# A nanobody against an ABM domain protein from Nitrospirota

The starting nanobody sat along a mostly helical face of its target, an ABM domain-containing protein from an unclassified Nitrospirota bacterium. All structures and changes in binding here were computed, not measured.

Target: MFAGFQTFECKQGKKFEMVMLWNSAILPELAKQSGCKGGLLLVDPESNKCMGIELWDDDVAASSFDTNGSFQKLAAKLTPVVTAPPERRQLQVMAQNVTQGT

Starting nanobody: EVQLVESGGGVVQPGGSLRLSCAASGSIFNSNLLAWYRQAPGKQRELVALITLRNNAMSADSVKGRFTISRVNAKDTVYLQMNSLRPEDTALYYCYMVERRGRIYNKYWGQGTLVTVSS

Modelled complex:
């Protein structure tokens, strides 16, 4: 399993819209990507710093998300709420036991 | 298919309180996002409050400290507690839901409930 790890800063006062965009647009579009296993938005309550995580079956799926332009298309949706385009790194997942609340 | 029906709107004086309810015809257990929007006459629809996952609530700066969103999964109902109401809170209030079923996301809107704040 591989992860895309995004770092970005939310524009001041835009955390509310950031959360809405991720839940209503970003996560739904990620779910359509081949080999995508899920995604997370992390928001620092003490700053404007944010992180996005996308999870993939393998390194090919994670790399294809970037090289086929899909990441850039999704990142463009965040333009109104970020100070600069998100930076993305691909990382290997070596441990996991995430459980979502109900 | 989920239907959302809002209730609890009405006429209230400035400084008063109202509690809006949004009853879902199906389970809200699978909701990824529950939210309240409002639209005042001649204005664009604006997001007022949201709750993500089970318990992560946020409100717009304009209503922070006055409005609280909550959910009761056993009743398939979302609430908006509105305190210290002001004339500028006068609007049609809409319930909104993003449901996740596996890899499919569905979006639902209610028809709205009118809140009028006037002396």
């Amino acid at each position: 399993m591989f992860a895309g790890f995004q770092t970005f800063e939310c524009k001041q006062g835009k955390k509310f819209e950031m959360v809405m965009l991720w839940n209503s647009a970003i996560l739904p579009e990620l779910a359509k990507q081949s080999g995508c296993k899920g995604g997370l938005l992390l928001v620092d309550p003490e700053s404007n710093k944010c992180m996005g995580i996308e999870l993939w079956d393998d390194d090919v799926a994670a790399s294809s998300f970037d090289t086929n332009g899909s990441f850039q298309k999704l990142a463009a949706k965040l333009t109104p709420v970020v100070t600069a385009p998100p930076e993305r790194r691909q990382l290997q997942v070596m441990a996991q036991n995430v459980t979502q609340g109900t | 298919e989920v239907q959302l029906v809002e209730s609890g709107g009405g006429v209230v004086q400035p400084g008063g309180s109202l509690r809006l309810s949004c009853a879902a015809s199906g389970s809200i257990f699978n909701s990824n996002l529950l939210a309240w929007y409002r639209q005042a006459p001649g204005k664009q629809r604006e997001l007022v409050a949201l709750i993500t996952l089970r318990n992560n609530a946020m409100s717009a700066d304009s209503v922070k400290g006055r409005f609280t969103i909550s959910r009761v999964n056993a009743k398939d109902t979302v609430y908006l507690q509105m305190n210290s109401l002001r004339p500028e809170d006068t609007a049609l209030y809409y319930c909104y839901m993003v449901e996740r079923r596996g890899r499919i996301y569905n979006k639902y809107w209610g028809q709205g409930t009118l809140v009028t704040v006037s002396s």

Numbering is sequential along each chain, with no antibody scheme applied. The binder's framework and CDR2 covered a hydrophobic patch formed by the target's Phe16, Val19 and Met20. CDR1 met target Met20 and Asn23, CDR3 ran from target Ser24 to the loop around Cys36, and binder Phe29 and Arg54 rested against the target's C-terminal Thr102.

## CDR1 and the edge of the site

Under N32Q, predicted affinity moved upward. In CDR1, Asn32 had only grazed target Asn23 and Leu27. Glutamine packed against Asn23 and hydrogen-bonded to it, presumably because an extra methylene brought its amide within reach. Although binder Lys107 lost its packing on target Ser24, this became the best design so far.

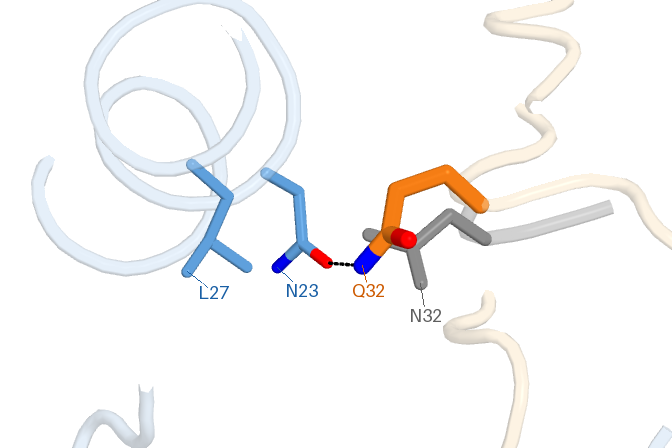
N32Q beside target Asn23 and Leu27, with the old side chain gray, the new one orange and target residues blue. These views use one predicted model apiece and draw its polar contacts as dashes; the text goes by what most predictions agree on, which may be fewer bonds.

For N30G+R54L, the prediction was essentially no change. Asn30 in CDR1 and Arg54 in CDR2 had brushed the target's Thr102 and Gly101, respectively, and neither replacement kept a steady contact. Those touches on the tail seemed dispensable, and the pair was not kept.

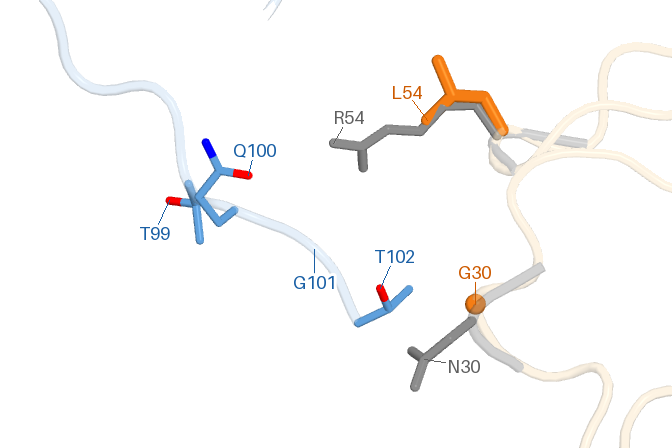
N30G+R54L near target Thr99, Gln100, Gly101 and Thr102.

## The central helix and its flanks

Per the model, L50K+L53I severely impaired recognition, leaving no reliable binding pose. In CDR2, Leu50 had lain on target Phe16, Val19 and Met20, while Leu53 just reached Thr102. Burying a charge on that greasy patch is the likelier problem, though the mutations were not separated.

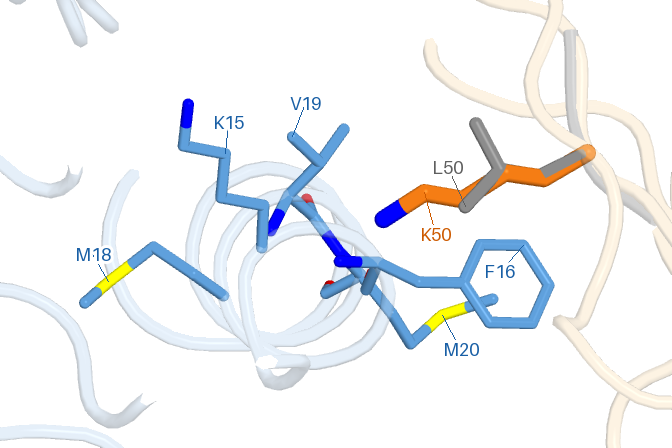
L50K laid onto the earlier pose, with target Lys15, Phe16, Met18, Val19 and Met20.

V98I made for a binder predicted to be about as good, and was not carried forward. The larger CDR3 side chain added target Asn23 to its contact with Ser24. Elsewhere, binder Arg103 and Lys107 gained packing, but Gln32 lost its packing and Arg103 its hydrogen bond to target Gln33, so the changes may have cancelled.

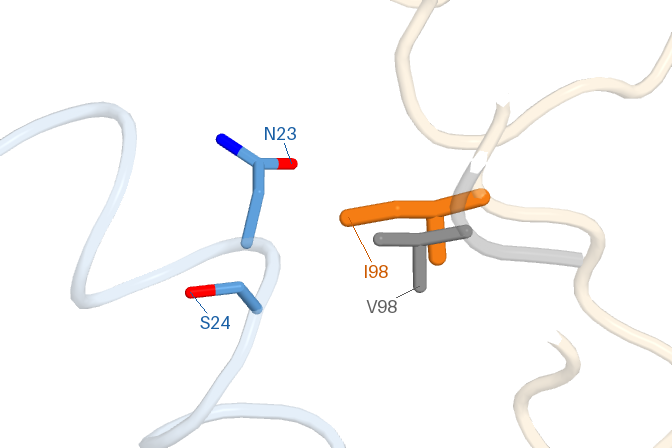
V98I beside target Asn23 and Ser24.

With L50Y+L53N, modelled affinity rose, giving a new best design. Tyr50 kept leucine's packing on target Phe16, Val19 and Met20 and added a hydrogen bond to the Phe16 backbone. Asn53 lightly touched target Asn23 and Thr102, and binder Tyr96 now packed on Met20. A ring suits that patch, but the gain belonged to the pair.

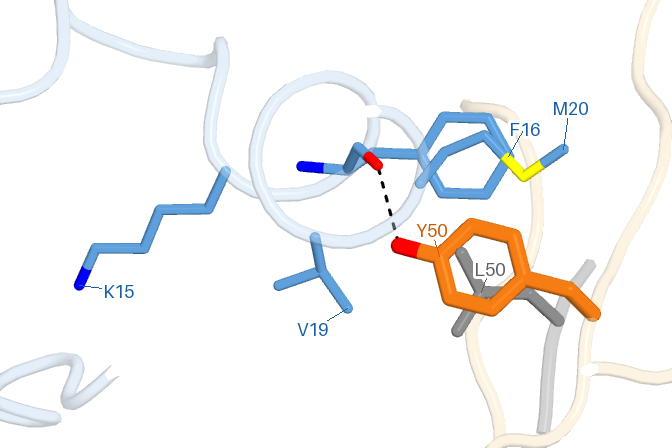
L50Y with target Lys15, Phe16, Val19 and Met20.

The short version for Q32L+R54K was much worse predicted binding, with no dependable pose. Leucine could not reproduce Gln32's hydrogen bond to target Asn23, whereas Arg54 had only skimmed target Gly101. That points toward the lost amide without proving it.

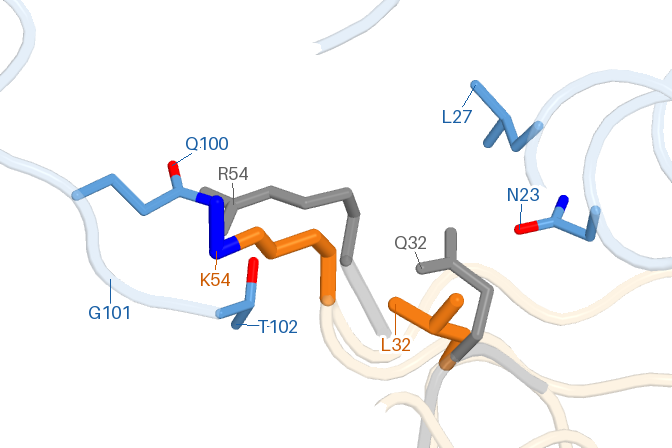
Q32L+R54K with target Asn23, Leu27, Gln100, Gly101 and Thr102.

Y50R+Y96M probably damaged recognition badly, and the model could not place the binder with confidence. Both tyrosines had packed on target Met20, with Tyr50 also covering Phe16 and Val19. As with lysine, a charge at binder position 50 looked ill suited, though losing the CDR3 ring at 96 may have contributed.

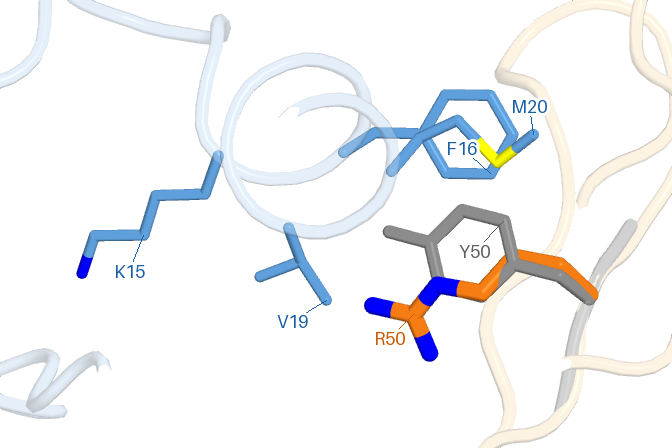
Y50R laid onto the earlier pose, with target Lys15, Phe16, Val19 and Met20.

F29Y+Y50F left the binder about equal in predicted strength and was not kept. Phe50 retained the hydrophobic contacts without the bond to the target's Phe16 backbone, while CDR1 position 29 lost its faint touch on Thr102. The Tyr50 hydroxyl apparently mattered little.

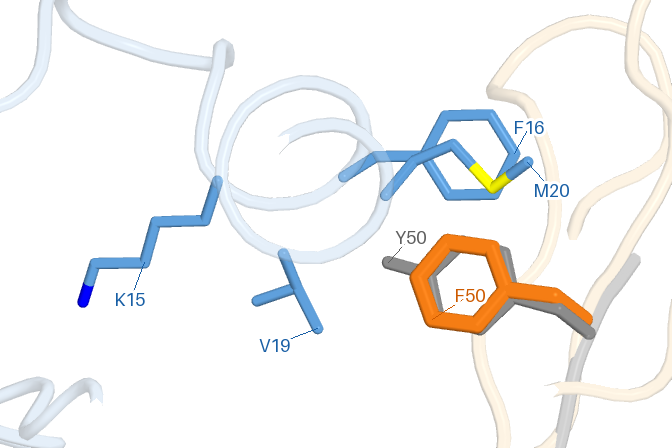
Y50F with target Lys15, Phe16, Val19 and Met20.

## CDR3 and the hydrophobic patch

Under N53I+R103F, computed affinity fell. Arg103 in CDR3 had hydrogen-bonded to the backbone of target Ala31, near the helix end, where free carbonyls welcome a donor. Phenylalanine packed on target Ala31 and Lys37 but had no donor to offer. Ile53 also gave up asparagine's light contacts, so either mutation could have been costly.

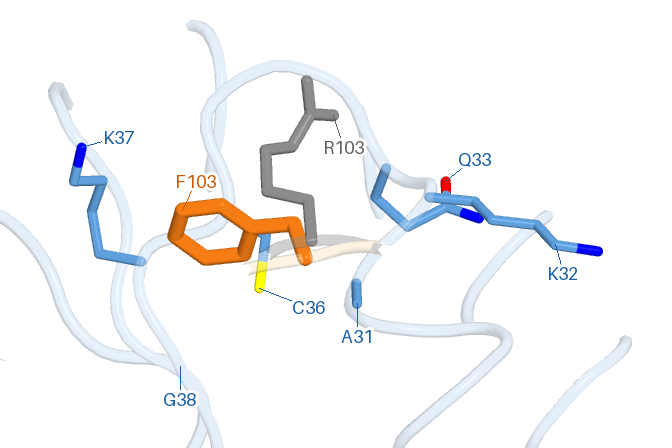
R103F with target Ala31, Lys32, Gln33, Cys36, Lys37 and Gly38.

For Y50S+Y105L, the forecast was far weaker binding, and no convincing pose emerged. Serine is probably too small to cover target Phe16, Val19 and Met20. Leucine, meanwhile, replaced the CDR3 ring that had lain across target Leu27, Pro28 and Ala31, so two packing sites were disturbed at once.

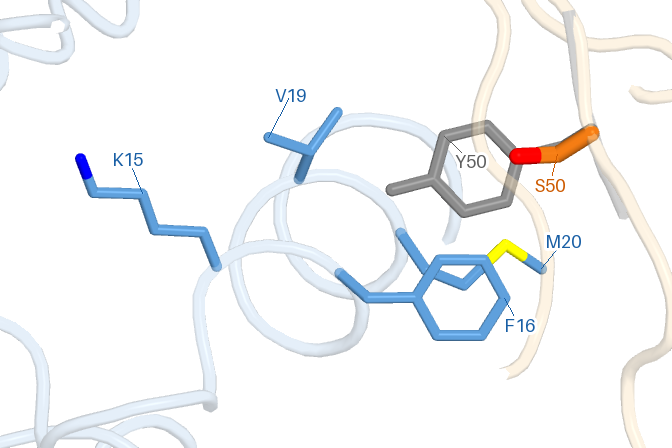
Y50S laid onto the earlier pose, with target Lys15, Phe16, Val19 and Met20.

In the model, F29G+Y50L left recognition intact, and the best design so far stood. Gly29 made no steady contact. Leu50 covered the same target residues as tyrosine, though the backbone hydrogen bond went, as did binder Tyr96's packing on Met20. Position 50 seemed to need hydrophobic bulk more than a ring, which cautions against crediting the earlier gain to tyrosine alone.

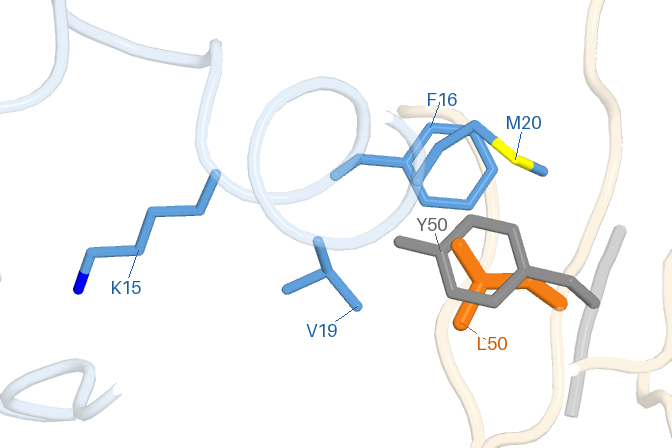
Y50L with target Lys15, Phe16, Val19 and Met20.

R54L+Y96F made for a better predicted binder and became the best design so far. Leu54 dropped arginine's slight contact with target Gly101, and Phe96 packed on Met20 as tyrosine had. The contacts do not explain the gain. Shedding a hydroxyl beside methionine may have helped, and R54L had been neutral alongside N30G, but neither mutation was tested alone.

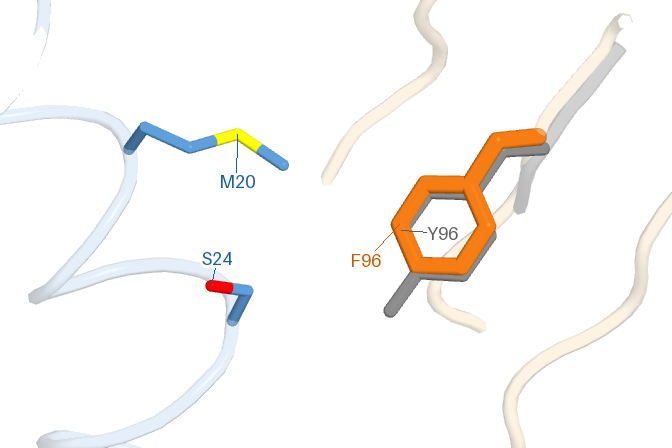
Y96F with target Met20 and Ser24.

## Around the target's Met20

With L33S+M58D, predicted affinity declined. In CDR1, Ser33 hydrogen-bonded to target Asn23 but lost leucine's packing on Met20. In CDR2, Asp58 kept target Phe16 but let go of Lys15 and Val19. Binder Gln32 and Tyr37 also lost their contacts, while Ala35, Phe96 and Val98 gained some. Polar groups were evidently a poor exchange for hydrophobic cover.

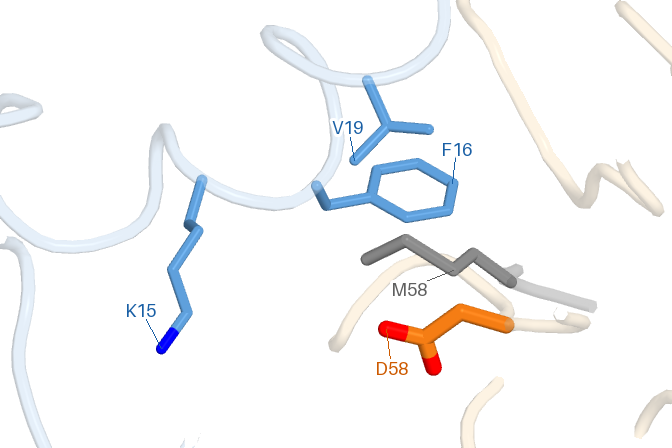
M58D with target Lys15, Phe16 and Val19.

The verdict on L33Q alone was much weaker predicted binding. Glutamine still packed on target Met20 and Asn23, while binder Met58 lost target Val19 and Lys107 regained packing on Ser24. These small shifts hardly explain so large a drop. The likely cost was burying an amide against methionine without a hydrogen-bond partner.

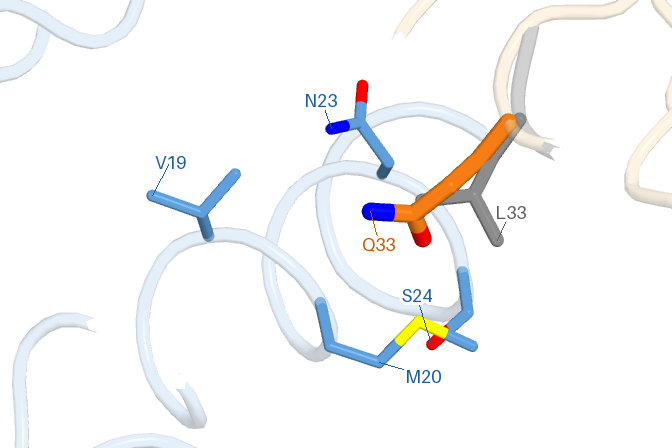
L33Q with target Val19, Met20, Asn23 and Ser24.

Per the model, F96I impaired recognition. The binder's phenylalanine had packed against target Met20, which isoleucine scarcely reached. Hydrophobicity alone seemed insufficient without the ring's reach and flat face.

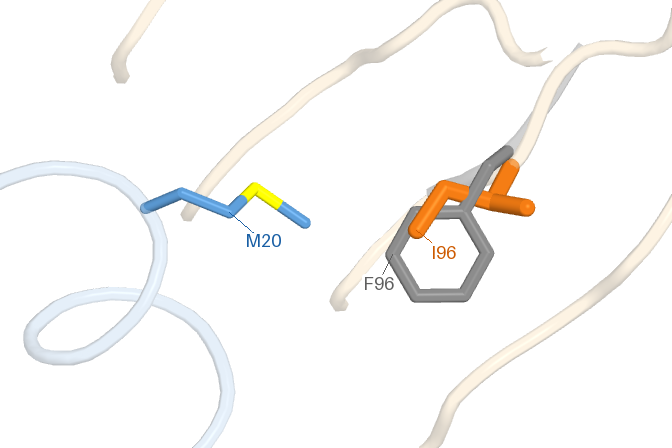
F96I beside target Met20.

## From Ser24 to the end of the helix

S59L+K107S made for a far poorer predicted binder, with no trustworthy pose. Ser59 in CDR2 had only brushed target Phe16, whereas Lys107 in CDR3 had hydrogen-bonded to the Ser24 backbone. Serine may be too short to make that bond, or leucine may have crowded position 59.

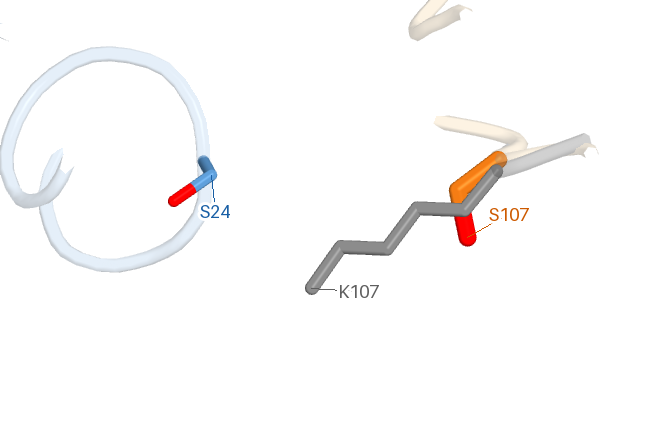
K107S laid onto the earlier pose, beside target Ser24.

Under G102Q+Y105Q, expected affinity dropped sharply. Binder Gln105 kept target Pro28 but lost Leu27 and Ala31, and Gln102 merely grazed Ala31, where glycine had made no steady contact. Between them, Arg103 lost its backbone bonds to target Gln33 and Cys36. Removing either the ring or the flexible glycine could have unsettled CDR3.

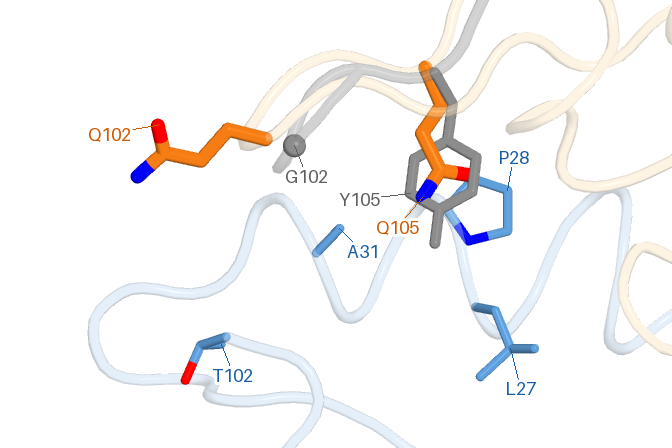
G102Q+Y105Q with target Leu27, Pro28, Ala31 and Thr102.

For R103W+Y105V, the prediction was much worse binding. Tryptophan made none of arginine's backbone bonds to target Ala31, Gln33 and Cys36, and only skimmed Ala31 and Lys32. Val105 reached Pro28 alone. CDR3 thus gave up both polar anchoring and packing, and their costs could not be separated.

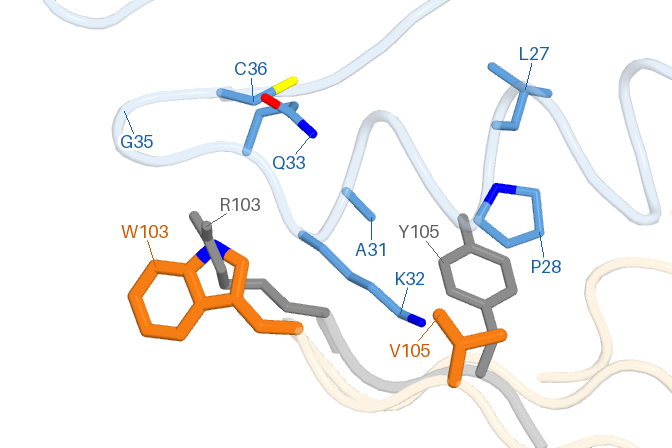
R103W+Y105V with target Leu27, Pro28, Ala31, Lys32, Gln33, Gly35 and Cys36.

## What this target wants

The best design overall carried N32Q+L50Y+L53N+R54L+Y96F. It was predicted to bind far better than the start, with a confidently modelled interface.

Final nanobody: EVQLVESGGGVVQPGGSLRLSCAASGSIFNSQLLAWYRQAPGKQRELVAYITNLNNAMSADSVKGRFTISRVNAKDTVYLQMNSLRPEDTALYYCFMVERRGRIYNKYWGQGTLVTVSS

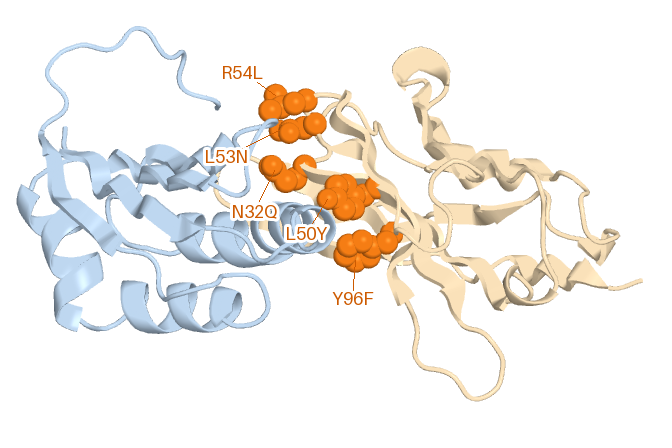
The final complex, with the target pale blue, the binder pale orange and side chains that differ from the start as orange spheres.

The predictions favor hydrophobic cover over target Phe16, Val19 and Met20. On the binder, that means leucine at 33, a ring at 96, methionine at 58, and tyrosine, phenylalanine or leucine at 50, alongside the untested framework residues Tyr37, Leu47 and Ala60.

Further along, they favor polar side chains with reach: Gln32 to target Asn23, Lys107 to the Ser24 backbone, and Arg103 to the backbone of Ala31, Gln33 and Cys36. Binder Tyr105 supplies a broad ring over target Leu27, Pro28 and Ala31. The support for 58, 103, 105 and 107 comes only from paired mutations.

Binder positions 29, 30 and 54, near the target's tail, appear permissive, and 98 accepts valine or isoleucine. The predictions argue against charged or small polar side chains on the hydrophobic patch, shrinking the rings at 96 and 105, and trading hydrogen-bond donors at 32 and 103 for hydrophobic bulk.